A binder for this site on an E3 ubiquitin protein ligase from Hymenolepididae faced a mixed chemical problem: it had to cover aliphatic and aromatic side chains while accommodating nearby lysines and exposed backbone groups. All structures and effects described here came from computation, and none was measured by experiment.

Target sequence: MKRKYERLRKIEQSHNADEVLLAEIQDYKEQLACPTCKTHKKDAILTKCFHVFCLNCLKTRYETRNRKCPKCNATFGANDYHRIYLT

Starting binder, a 92-residue minibinder: GNDEISEEDFEEIEKLPISEDKRETLRILYMAHRALAKERGKMSREEMIEIVEDQIQIIEILIKNAKDNPQFRRMLKKALRKYRNLLRRAKQ

Co-folded model of the target and the binder:
């Protein structure tokens, strides 16, 4: 936490801030990406185990009868995954 | 306003002695609230109400399922209060 804050502060004071800021933006995009497909953003939640993924991955797993959480393997049903609006 | 989620709220989430999975859930819910608050002028009133009502129901389910995690549950209840305030403003 503190190292990240100090790094961002130095970016504001540096003339090569564009390159460092772009790297930080890419890091945020990777953190927001679904860990299963790594393509779509995390915009859905499994309400029993509290894990987040993209809606497409959860819907596909439900429809293809692979109805287990990709992280913890807990079984989920049709009413256990929900989209979260982010934009 | 007073119903906005602030950077202080995200800092609180990072300090909690909870699992990273629960921390990630809180981040998504809090970010979603901020995104919805910013969309107020671009989204129809009816669309906003429907989305916020759906997310309130999700948070209520999460609170029910989090009975053994009091610190996680407390932050979910805080999110619920913020979403209910957003709903009230959208209906006005």

The binder met the target mainly through its second and third helices. Each variant was made from the best design so far and compared with it.

The first variant was L62F/F72M. Binder L62, in helix 3, lay against target I45, T47 and F50, and F72, in helix 4, also touched F50. Predicted binding was greatly weakened. Both replacements kept the same partners, so the contacts did not explain the loss, although a rigid phenyl ring may have crowded position 62.

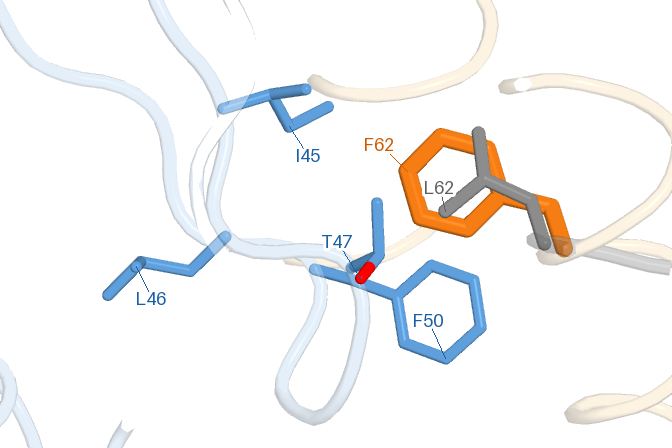
Binder swap L62F near target I45, L46, T47 and F50, with the old side chain gray, the new one orange and target residues blue. In every panel, a dashed line is a polar contact in that particular model; the discussion ignores those that don't recur across predictions.

L62V/I63V changed the same leucine and a neighbour that had no steady target contact. Carrying these swaps, the binder was probably stronger, and both were retained. V62 touched target T47 and F50 but no longer I45. Binder T25 shifted from target I45 to V52, L29 reached I84, and Q55 gained a hydrogen bond to the R83 backbone. Smaller side chains may have let the helices settle differently.

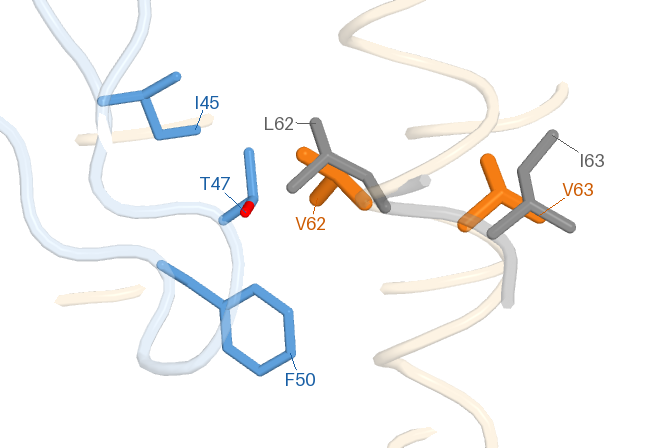
L62V/I63V near target I45, T47 and F50.

D21E/I51R/N65Y altered three interface residues. Binder D21 hydrogen-bonded to target H51 and formed a salt bridge with K71, I51 rested on Y85, and N65 bonded to the T47 backbone beside F50. The swaps severely compromised predicted affinity. No reliable binding pose emerged, so the damage could not be assigned to any one of them.

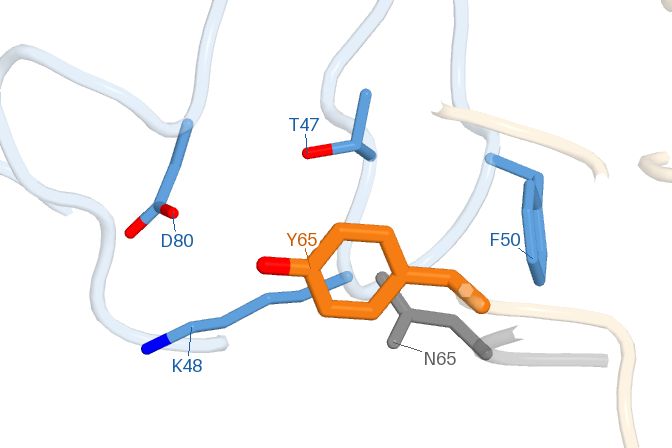
N65Y near target T47, K48, F50 and D80.

In A32N/A35P/Q55R, the original A32 touched target L86, A35 grazed T87, and Q55 lay on I84 while bonding to the backbone of R83 and Y85. The computed verdict was much worse. The binder shifted, and although N32 and R55 both bonded to the target Y85 backbone, the R83 bond and the contact of binder L29 with I84 disappeared. Proline may also have distorted helix 2.

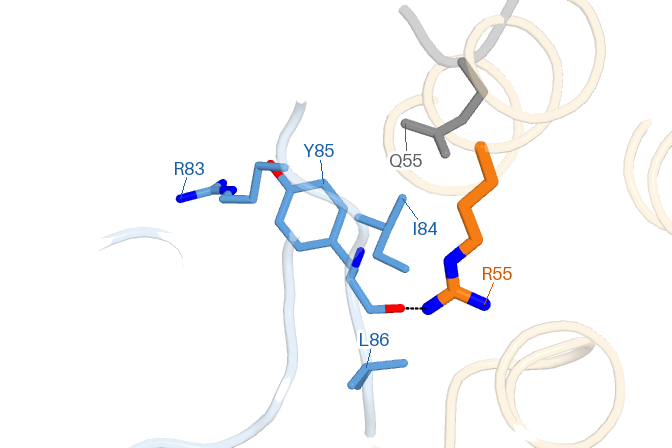
Q55R near target R83, I84, Y85 and L86.

E24D/T25I/A32V concerned helix 2, where E24 paired with target K42, T25 bonded to the F50 backbone and touched V52, and A32 met L86. Modelled binding fell sharply, with no dependable pose. Isoleucine lacks the hydroxyl that threonine offers to a backbone, a plausible but unisolated cause.

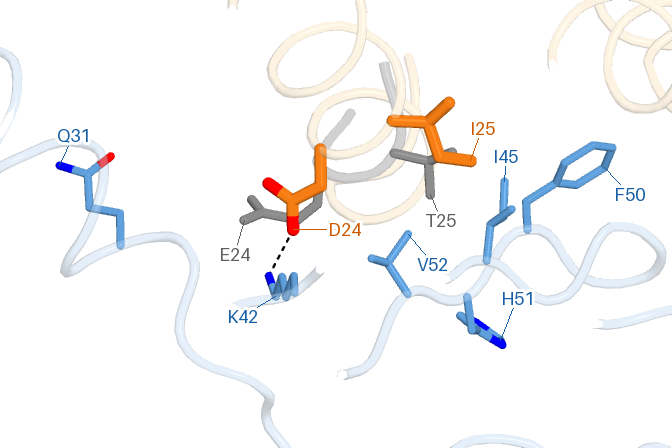
T25I and E24D near target Q31, K42, I45, F50, H51 and V52.

E7D/I28L changed E7, which only brushed target Y28, and I28, which sat against target L32, K42 and I84. With this pair the binder was probably stronger, and both swaps were carried forward. D7 made no steady contact, whereas L28 reached target D43, V52, I84 and L86. Binder I58 also gained I84, though Q55 lost its R83 bond and D21 its close fit against K71. Leucine, branching farther from the backbone, seemed to fit this hydrophobic patch better.

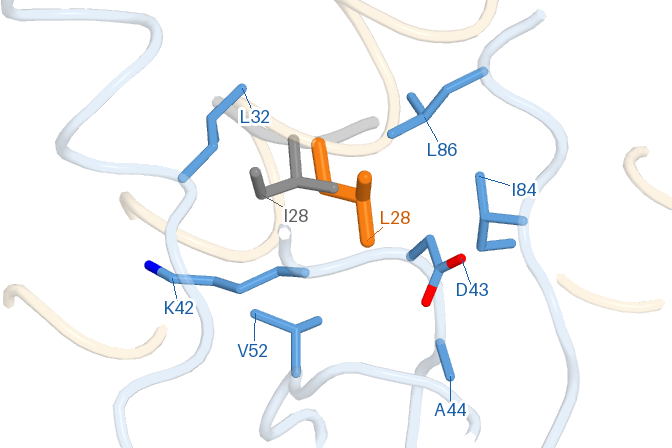
I28L near target L32, K42, D43, A44, V52, I84 and L86.

E24Q/M43R replaced a glutamate that now bridged target K42 and K71, and a loop methionine lying on target Y85. The swaps were predicted to compromise affinity. In a shifted pose, Q24 merely skimmed target H82 and R43 bonded to the C49 backbone. Losing both the charge pairing and a hydrophobic contact probably outweighed that new bond.

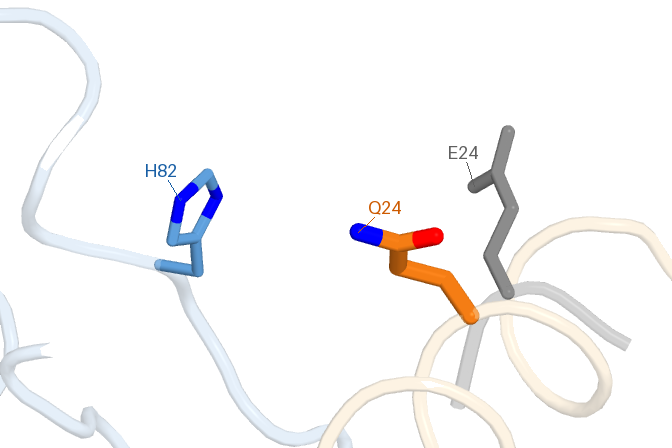
E24Q near target H82, with the old binder laid onto the new pose.

F10L/E24T/N65E involved F10, which had no steady target contact, along with E24 at the target lysines and N65 at target T47 and F50. The prediction was far worse, and no convincing complex formed. Threonine cannot make a salt bridge, and glutamate cannot donate a hydrogen bond as asparagine does, so either might have contributed.

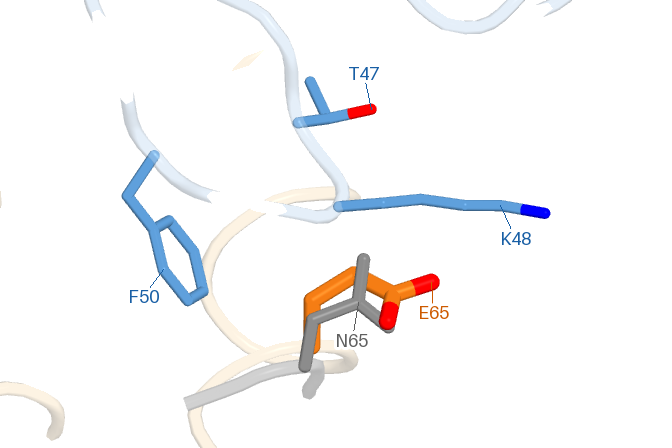
N65E near target T47, K48 and F50.

In E14M/L29V/A35L, E14 had no lasting partner, L29 touched target I84, and A35 lightly met L86 and T87. Predicted binding weakened greatly. M14 found no partner, L35 made only glancing contacts, and V29 scarcely reached I84. As the pose moved, binder L28 also left target D43 and I84, suggesting that a loosened hydrophobic centre outweighed gains elsewhere.

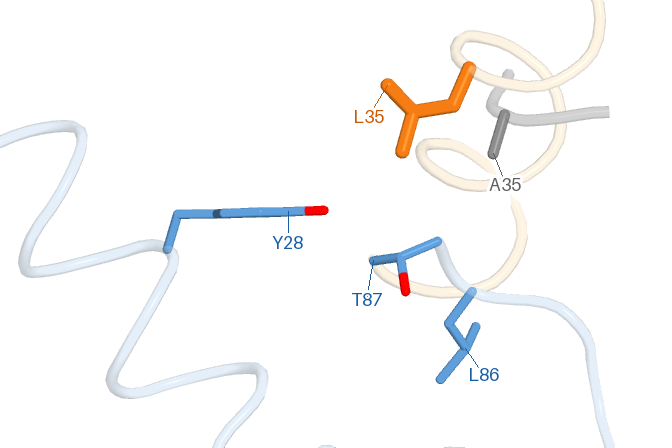
A35L near target Y28, L86 and T87.

L28D/A32E put acids in place of L28, set among target D43, V52, I84 and L86, and A32, at the fringe of I84, Y85 and L86. So equipped, the binder was probably far weaker, and it had no credible pose. Burying carboxylates against hydrophobic groups would cost them their hydration with little in return.

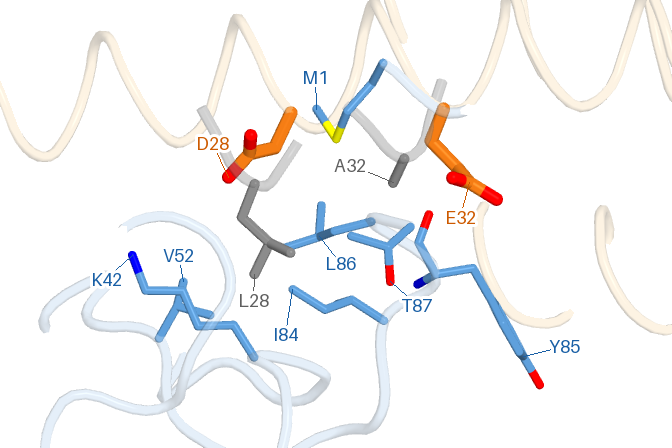
L28D/A32E near target M1, K42, V52, I84, Y85, L86 and T87.

E24D/A35G/N69K changed E24, paired with target K42 and K71, A35, grazing L86 and T87, and the loop residue N69, just reaching F50. These swaps boosted predicted affinity and were kept. D24 retained the K42 salt bridge, G35 remained marginal, and K69 lay against target F50, presumably through its methylene groups. Binder D21 sat closer to target K71, and L36 gained T87. No swap could be credited alone, but E24D was evidently tolerable here, which pointed to its companions in the earlier E24D/T25I/A32V loss.

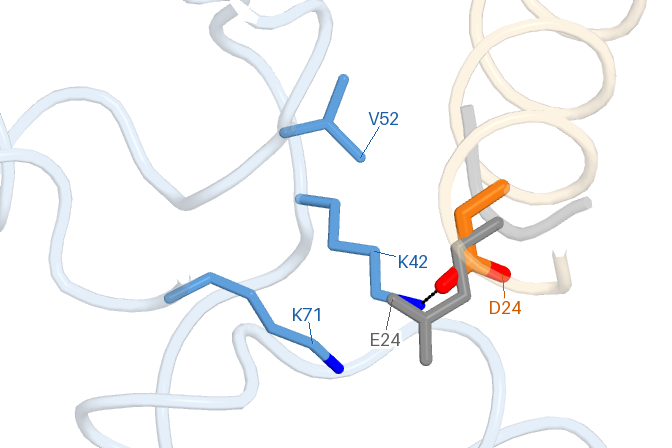
E24D near target K42, V52 and K71.

E39Q/K69W replaced residues touching target T87 and F50, respectively. The computed verdict was no real difference, and the swaps were not adopted. Both contacts persisted, and the backbone of binder G35 gained a hydrogen bond to T87. These peripheral positions appeared tolerant, with no evident reward for a large aromatic ring.

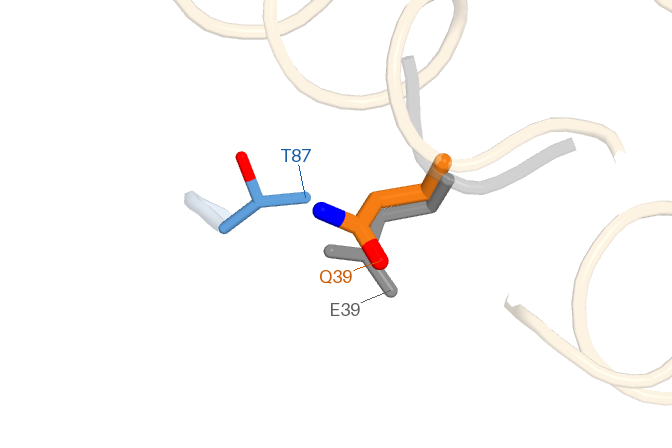
E39Q near target T87.

In E14I/L29Q, E14 had brushed target M1 and L29 had rested on I84. Modelled binding was much weakened, leaving no trustworthy pose. As with valine earlier, the replacement at position 29 probably covered target I84 poorly, though position 14 changed on both occasions.

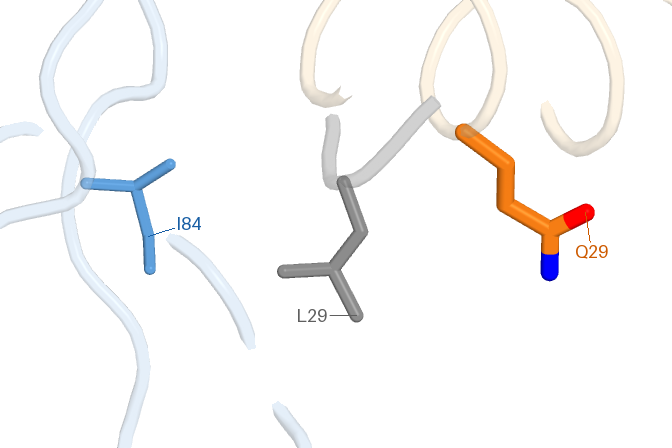
L29Q near target I84, with the variant laid onto the earlier design's pose.

R27M/L36K exchanged R27, in faint contact with target Q31, and L36, which spanned Y85 and T87. Carrying them, the binder was probably weaker. The pose shifted, M27 met target Y5, and K36 bonded to the T87 backbone but left Y85, while binder E39 lost T87. The new contacts apparently did not repay the loss of leucine against the tyrosine ring.

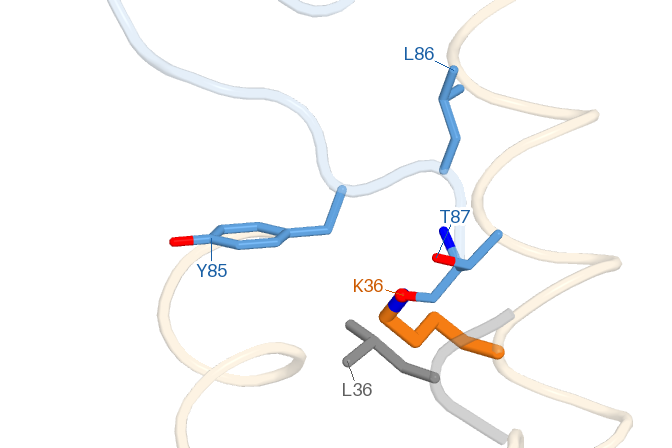
L36K near target Y85, L86 and T87.

E14M/I51V/V62I altered E14 near target M1, I51 on Y85, and V62 on T47 and F50. The swaps heavily compromised predicted affinity. M14 had no steady partner, V51 kept Y85, and I62 added I45, but binder T25 lost target I45 and V52, and L36 lost T87. Extra bulk at position 62 may have displaced helix 2, consistent with the leucine and phenylalanine results.

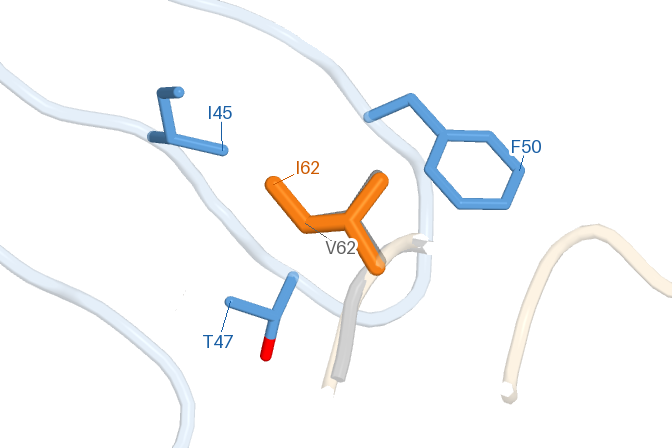
V62I near target I45, T47 and F50.

D24E/A32M/I51D changed D24, paired with target K42, A32, skimming I84, Y85 and L86, and I51, on Y85. The prediction was far worse. E24 kept the salt bridge, M32 engaged all three neighbours, and D51 stayed against Y85, yet binder T25 lost target I45 and V52, and L28 lost D43. Methionine may have propped the helix away, and aspartate was probably a poor cover for an aromatic ring.

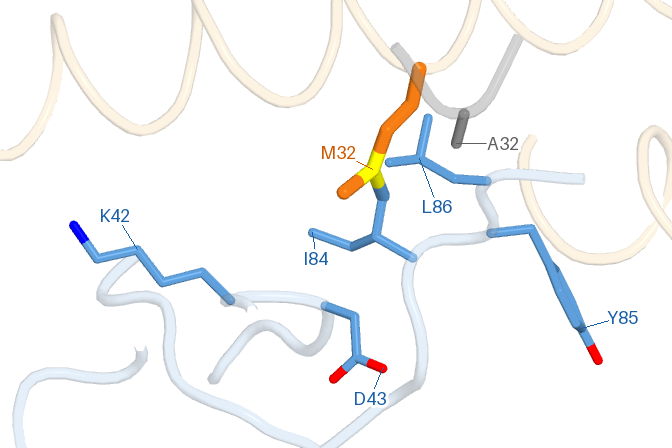
A32M near target K42, D43, I84, Y85 and L86.

L28D/Q55I replaced the leucine amid target D43, V52, I84 and L86, and the glutamine that touched I84 and Y85 and bonded to the Y85 backbone. Predicted binding dropped steeply. The binder took a different pose, with D28 at target H82 and I55 at I45. Losing a hydrophobic anchor together with a backbone hydrogen bond likely undid the original arrangement.

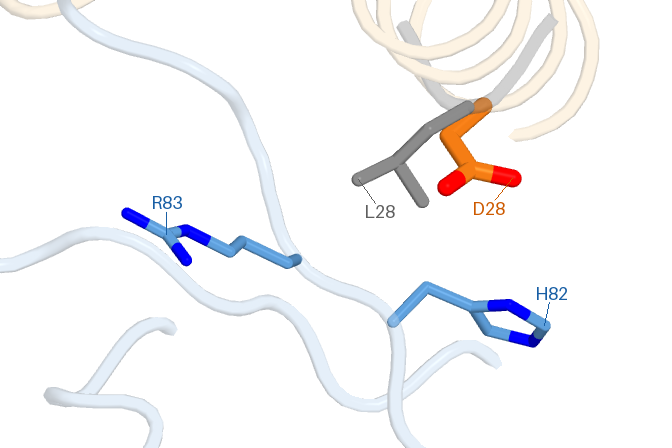
L28D near target H82 and R83, with the old binder laid onto the new pose.

In A32L/E39M/M43I, A32 had bordered target I84, Y85 and L86, E39 had touched T87, and M43 had lain on Y85. With these swaps the binder was probably much weaker, and no pose could be assigned with confidence. Every variant that enlarged position 32 had lost heavily, suggesting limited room, although each carried other swaps.

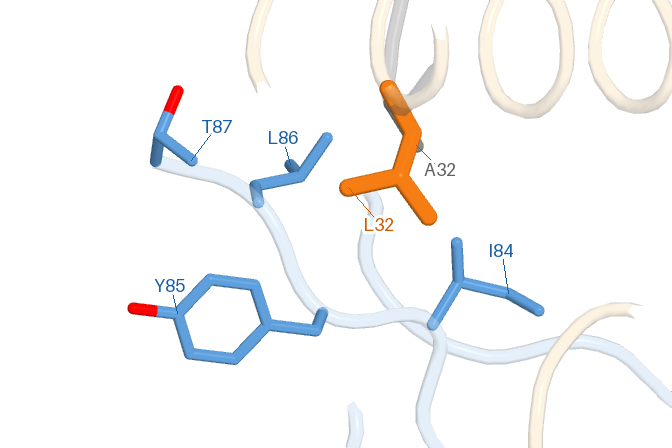
A32L near target I84, Y85, L86 and T87, with the variant laid onto the earlier design's pose.

The best design overall therefore carried E7D/E24D/I28L/A35G/L62V/I63V/N69K. It had a confidently modelled interface and was predicted to bind far better than the starting design.

Final sequence: GNDEISDEDFEEIEKLPISEDKRDTLRLLYMAHRGLAKERGKMSREEMIEIVEDQIQIIEIVVKNAKDKPQFRRMLKKALRKYRNLLRRAKQ

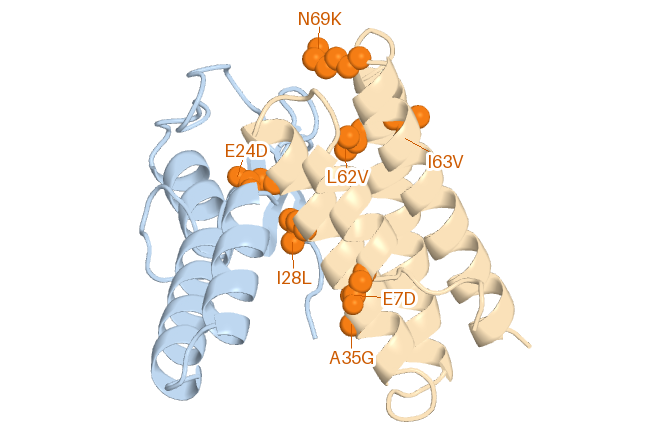
The final complex, with the target pale blue, the binder pale orange and side chains that differ from the start shown as orange spheres.

The predictions favored a closely fitted hydrophobic centre, with binder L28 and L29 covering target I84, L28 also reaching V52 and L86, and L36, M43 and I51 around target Y85. Near target T47 and F50 they favored a compact valine at binder position 62, while position 69 accepted either lysine or tryptophan. The favored polar groups were binder D21 at target H51 and K71, an acid at position 24 facing target K42, and T25, Q55 and N65 bonding to the target backbone at F50, Y85 and T47, respectively. Since swaps were always tested in groups, these preferences remained inferences. The predictions argued against charged or polar replacements in the hydrophobic centre, anything larger than alanine at position 32, added bulk at position 62, and giving up the salt bridges or backbone hydrogen bonds.